# Design review: a minibinder against a DUF402 domain-containing protein

The target, a DUF402 domain-containing protein from Micromonosporaceae: MGDVDVVFRKFDGSMHRRAFERFLGEDDWGTWLGVPVGTEVDYVSSGFRRKDEHRGVRLVPHGGWWTALFFAPTWDLEMYCDITAPATWKNRERVTLVDLDLDVTRRHDGHVELLDADEFAVHQLRYGYPAETVRQASAAAQEVTAACRAREEPFGLHYTTWLARV

The starting binder, 64 residues long: SLEEIEELQEKYYQAQMKFAAALMDELESSEDFFEESKEHVDAMFEEVEKDYAEKKKKLEELMQ

Modelled complex:
Amino acid sequence: MGDVDVVFRKFDGSMHRRAFERFLGEDDWGTWLGVPVGTEVDYVSSGFRRKDEHRGVRLVPHGGWWTALFFAPTWDLEMYCDITAPATWKNRERVTLVDLDLDVTRRHDGHVELLDADEFAVHQLRYGYPAETVRQASAAAQEVTAACRAREEPFGLHYTTWLARV
Amino acid sequence: SLEEIEELQEKYYQAQMKFAAALMDELESSEDFFEESKEHVDAMFEEVEKDYAEKKKKLEELMQ
């Protein structure tokens, strides 16, 4: 129980980034992971490491094409959502998420933004994304954006009950 | 050229299949892997295979 090895990879299998996050529990939305201040994030391919400065909680949904990190209101960023292929759990201690470039953010003041559409276009060529992968990533980005703007769960207030445990 | 595109598509296919296989090996090395995760990796295999076949067919049509 305790730490979960959260591994983000690119579509060719190369390592993108890695962090150990605290297992909190599961609900109908998925698995919730705690990200306390000081959590080290290793950007393996670049050799860069940083420590998270803001307390957060991650949702890894049961079958969605995304993972969302929600932050305590200690800064302006409320949510950072990576568009990924569906999570692959080796076991309760390790999850692989294939990064598909697109990101959705929400600030505590309500502003929602879809990021990195240009990078997504370049990587479709660089990594040769299958057509269905492109369709699913695009659809997920639009769905997350819309749900964030509408504050529909899991992008509403439910995450605060899990965040209280971090 | 069309030959260069063909080589690149083969390279992507090989990398993607190797990655899917590595994910499956990782799951099978665990006594308690999540069955839903196996379904996700199986879907990856299927989509990579389907996409490669479609791209290859289209390329063959262009090369005549």

The binder lays two helices across a site made largely of loops and strands. Helix 1 runs from target Leu125–Gly128, over Arg9–Gly13, to Arg94, Thr96 and Val98. The connecting loop and the start of helix 2 follow target Pro86–Arg92, and the later turns of helix 2 reach target Pro130–Glu132.

All structures and binding effects here are computed, and none is measured. Each variant is made from the running best and compared with it.

## 1. F33A

Computed binding goes down with F33A. Binder Phe33, early in helix 2, only grazes target Trp89 and Lys90, and alanine keeps just the faint contact with Lys90. The ring may contribute more than these contacts suggest, perhaps by supporting the turn between the helices. The starting design remains the running best.

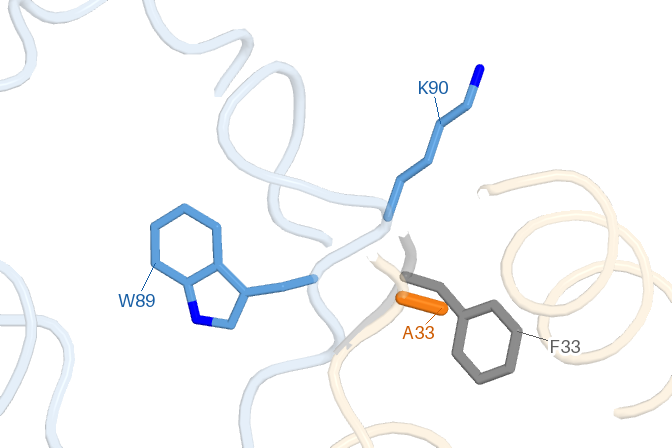
F33A beside target Trp89 and Lys90, with the old side chain in gray, the new one in orange and target residues in blue. In every panel, a dashed line is a polar contact in that particular model; the text counts only contacts that most of the models share.

## 2. S37H

S37H is predicted to destabilize the complex severely. In helix 2, binder Ser37 rests against target Thr88 and Trp89 and hydrogen-bonds to the Trp89 backbone. With histidine, the binder has no reliable placement. A ring probably cannot fit where serine comes so close to the target's main chain.

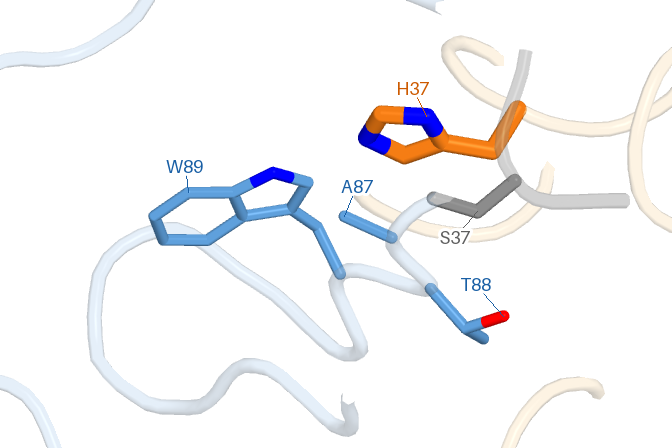
S37H laid onto the earlier design's pose, with target Ala87, Thr88 and Trp89.

## 3. L23F

With L23F, computed binding drops sharply. Binder Leu23 in helix 1 sits against target Thr96, whereas the phenylalanine variant cannot be positioned with confidence. The space over this strand may suit a branched aliphatic group better than a rigid ring.

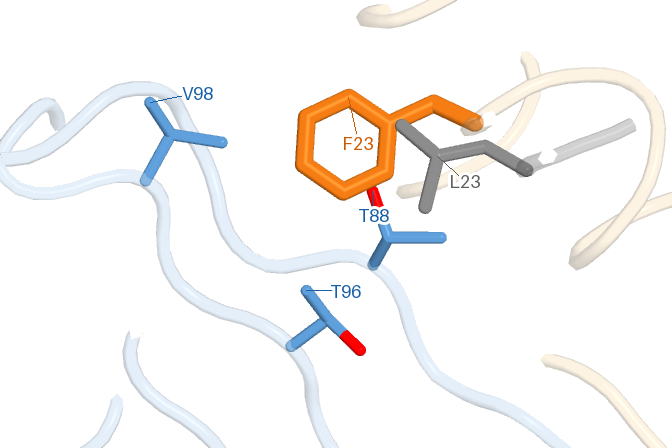
L23F with target Thr88, Thr96 and Val98.

## 4. F33E

F33E sends computed binding far down. Glutamate finds no lasting partner, and its neighbours suffer too: binder Leu27 leaves target Thr88, binder Ser30 loses its hydrogen bond to the target Lys90 backbone, and binder Ser37 stops packing against target Trp89. Replacing the hydrophobic ring with a charge appears to unsettle the region around the loop.

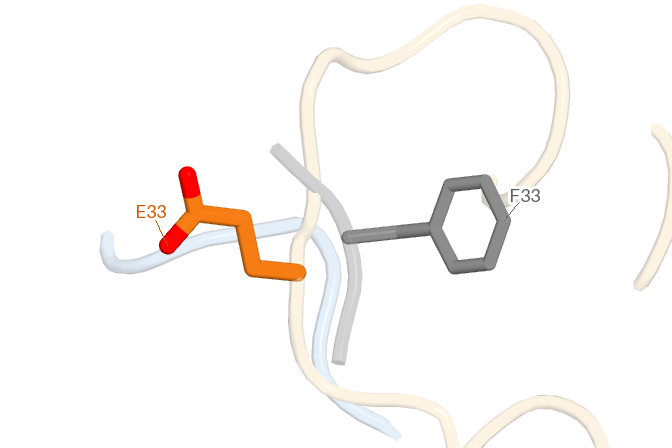
F33E, with the old binder laid onto the new pose and no target residue near enough to draw.

## 5. Q16L

The prediction for Q16L is a much less stable complex. Binder Gln16 in helix 1 lies against target Phe11 and hydrogen-bonds to the backbone of target Tyr127 and Gly128. Leucine yields no dependable bound arrangement, plausibly because a hydrocarbon side chain cannot satisfy those backbone groups as an amide can.

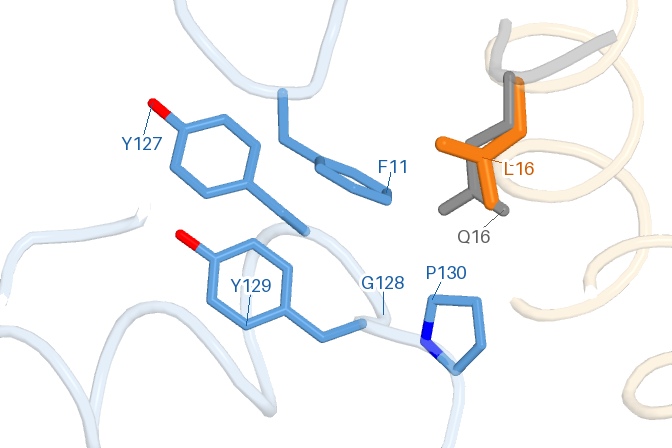
Q16L with target Phe11 and Tyr127–Pro130.

## 6. S37V

Computed binding falls steeply with S37V. The binder's position becomes uncertain, as it does with histidine. Valine is only modestly larger than serine, but it is branched and has no hydroxyl for the target Trp89 backbone, so either crowding or the missing bond could be responsible.

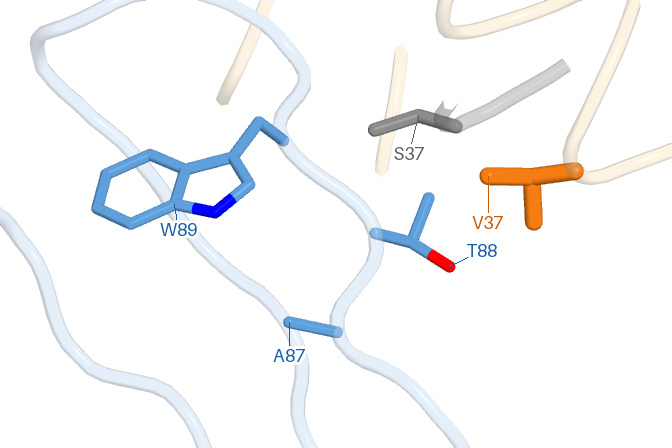
S37V laid onto the earlier design's pose, with target Ala87, Thr88 and Trp89.

## 7. S30D

S30D is predicted to stabilize the complex, and this variant becomes the running best. In the binder's loop, Ser30 touches target Lys90 and bonds to its backbone, while aspartate has no persistent target contact. Instead, binder Glu28 now packs against target Lys90, pairs with it backbone to backbone, and hydrogen-bonds to target Asn91.

Some packing is lost, that of binder Leu27 with target Thr88 and of binder Phe34 and Ser37 with target Trp89. The benefit seems indirect: aspartate, common in turns, may favor a loop shape that presents Glu28 to the target.

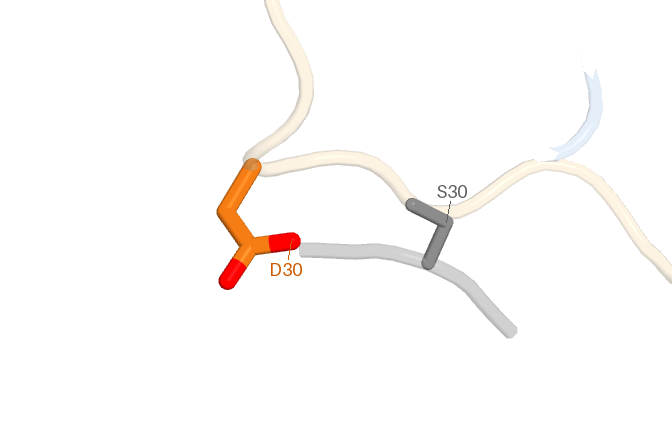
S30D, with the old binder laid onto the new pose and no target residue near enough to draw.

## 8. D51K

Added to the S30D design, D51K greatly lowers computed binding. Binder Asp51 in helix 2 meets target Pro130 and hydrogen-bonds to the backbone of target Ala131, where a helix begins. The lysine variant has no trustworthy placement. Exposed backbone NH groups at the start of a helix suit a carboxylate, which likely explains the cost of a long, positive side chain.

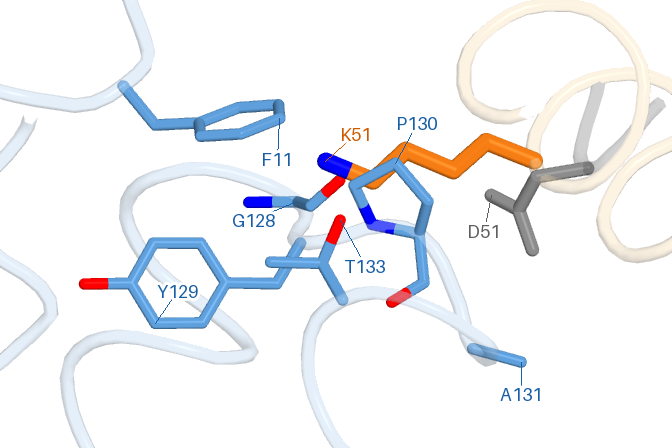
D51K laid onto the earlier design's pose, with target Phe11, Gly128–Ala131 and Thr133.

## 9. F33D

F33D is predicted to destabilize the complex strongly. In the running best, binder Phe33 lies against target Trp89 and Arg92, and aspartate holds neither. Binder Phe34 gains contact with target Trp89 and Asn91, but binder Glu28 loses its bonds to target Lys90 and Asn91. Together with the alanine and glutamate results, this suggests that the ring helps hold the loop in place.

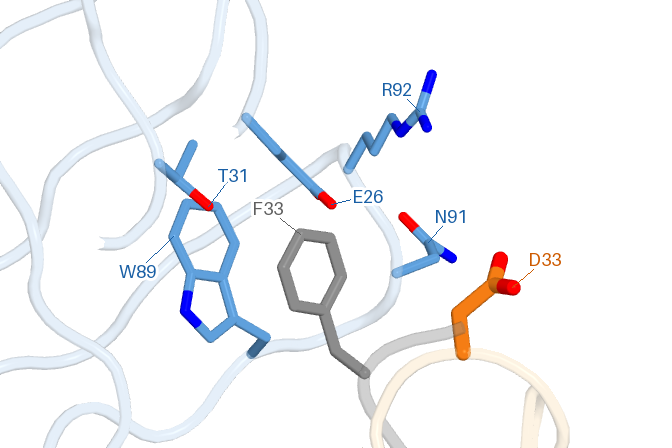
F33D with target Glu26, Thr31, Trp89, Asn91 and Arg92.

## 10. F19H

Computed binding goes far down with F19H. Binder Phe19 in helix 1 nestles among target Arg9, Phe11, Asp12, Gly13 and Val98. Histidine adds a hydrogen bond to the Phe11 backbone but gives up packing with Arg9 and Phe11, and binder Glu28 loses its backbone pairing with target Lys90. The new bond apparently cannot replace the larger, nonpolar ring.

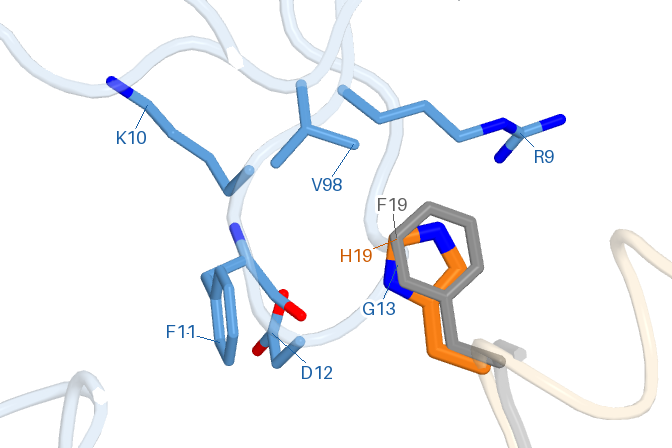
F19H with target Arg9–Gly13 and Val98.

## 11. Y12H

Computed binding goes up with Y12H, which joins S30D in the running best. Binder Tyr12 in helix 1 bonds to the backbone of target Leu125 and Arg126 and lies along Arg126–Gly128. Histidine keeps the Arg126 bond and the packing with Tyr127 and Gly128. The smaller ring may sit more comfortably, but the contacts alone do not explain the gain.

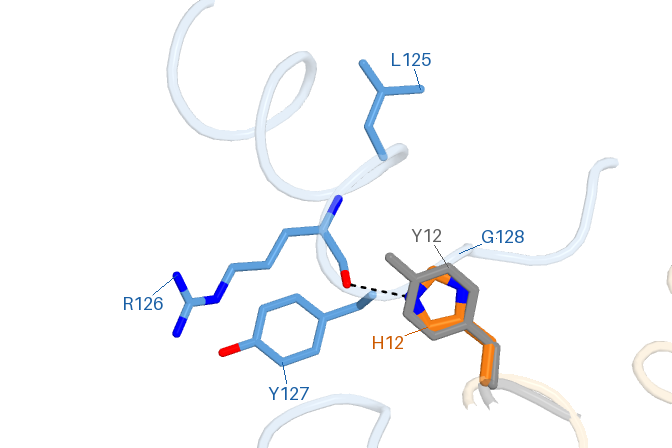
Y12H with target Leu125–Gly128.

## 12. L23Y

A large loss of stability is predicted for L23Y. Tyrosine keeps leucine's contact with target Thr96 and also reaches target Thr88, yet binder Glu28 loses its bonds to target Lys90 and Asn91. As with phenylalanine, the ring may be too bulky, here seemingly displacing the nearby loop.

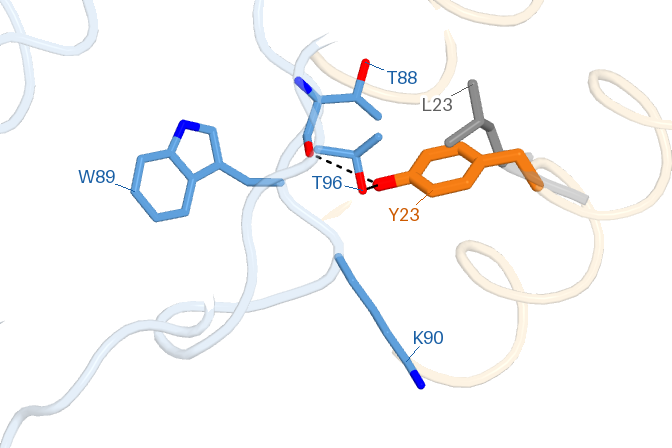
L23Y with target Thr88, Trp89, Lys90 and Thr96.

## 13. E47R

E47R cuts computed binding sharply. Binder Glu47 in helix 2 touches target Glu132 and hydrogen-bonds to target Thr133. Although arginine would complement the charge of Glu132, the variant has no well-defined bound position. The bond to Thr133, near the start of the target helix, may matter more than relief of the repulsion.

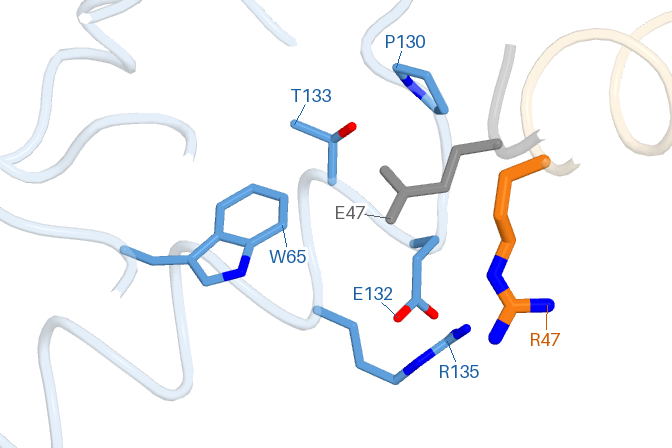
E47R with target Trp65, Pro130, Glu132, Thr133 and Arg135.

## 14. H40M

H40M leaves computed binding about the same and is not carried forward. Binder His40 in helix 2 rests on target Pro86 and bonds to the backbone of target Ala87. Methionine keeps only the packing, so the bond may be dispensable, or offset by a more hydrophobic contact with the proline.

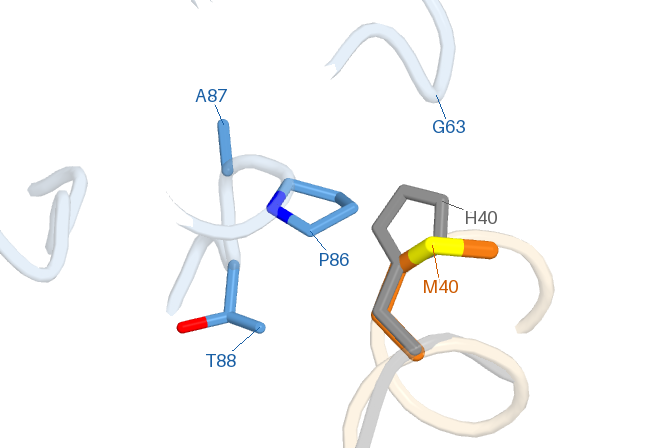
H40M with target Gly63 and Pro86–Thr88.

## 15. S37F

S37F is predicted to destabilize the complex greatly. Binder Ser37 still touches target Thr88 and bonds to the target Trp89 backbone in the running best, while phenylalanine leaves the docking unresolved. Histidine, valine and phenylalanine all add bulk and remove the hydroxyl, so these causes cannot be separated.

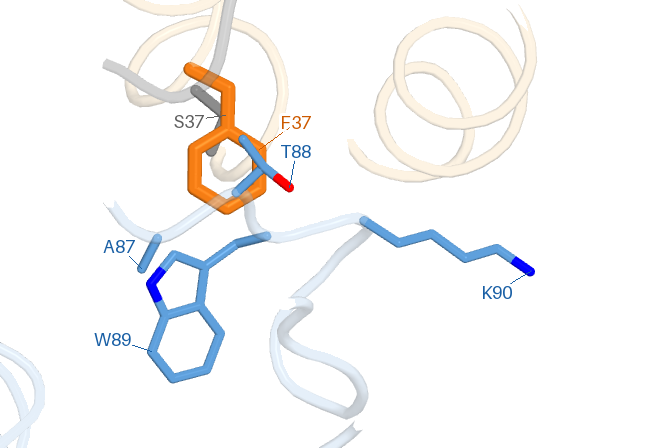
S37F laid onto the earlier design's pose, with target Ala87–Lys90.

## 16. F19G

With F19G, computed binding plunges. Glycine only skims target Phe11, Asp12 and Gly13. Elsewhere, binder His12 gains a bond to the target Leu125 backbone, and binder Glu26 a salt bridge to target Arg9 and a bond to target Thr96. Binder Glu31, Glu36 and Val41, however, part from target Asn91, His62 and Thr88, respectively. Polar gains again seem unable to repay lost ring packing, and glycine may also weaken the helix.

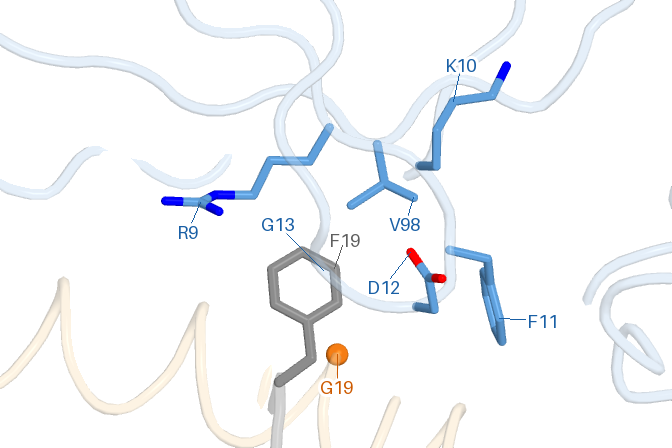
F19G with target Arg9–Gly13 and Val98.

## 17. H40N

Predicted stability is essentially unchanged by H40N, so the running best keeps histidine. Asparagine preserves both the contact with target Pro86 and the bond to the target Ala87 backbone, its amide apparently standing in for a ring nitrogen.

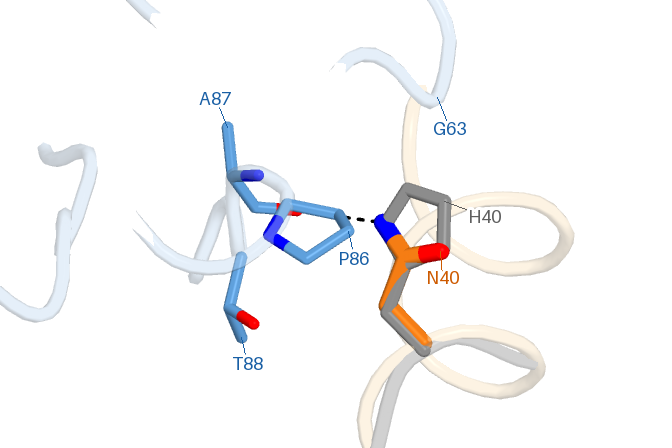
H40N with target Gly63 and Pro86–Thr88.

## The final design

The best design overall carries Y12H+S30D, and its computed binding is far above that of the starting binder.

Final sequence: SLEEIEELQEKHYQAQMKFAAALMDELESDEDFFEESKEHVDAMFEEVEKDYAEKKKKLEELMQ

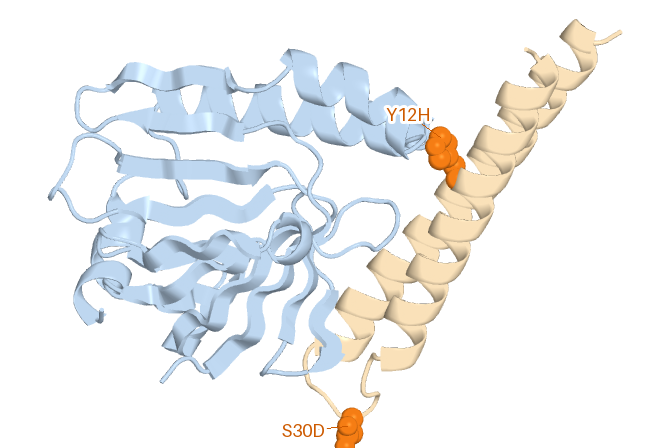
The final complex, with the target in pale blue, the binder in pale orange and the side chains from Y12H+S30D as orange spheres.

## What this target wants

The predictions favor hydrophobic packing flanked by polar groups that meet the target's backbone. On binder helix 1, they favor phenylalanine at 19 against target Arg9, Phe11–Gly13 and Val98, and leucine at 23 over target Thr96. Glutamine at 16 and histidine at 12 supply bonds to the backbone of target Arg126–Gly128.

Around the binder's loop, they favor aspartate at 30 and phenylalanine at 33, with Glu28 engaging target Lys90 and Asn91. Further along helix 2, they favor serine at 37 for the target Trp89 backbone and acidic side chains at 47 and 51 for target Ala131–Thr133. Binder position 40 is tolerant, taking histidine, methionine or asparagine about equally.

The predictions argue against aromatic bulk at binder position 23, larger side chains at 37, leucine at 16, positive charge at 47 or 51, and smaller or more polar replacements for Phe19 and Phe33. A new local contact deserves caution when it comes with the loop losing its hold on target Lys90.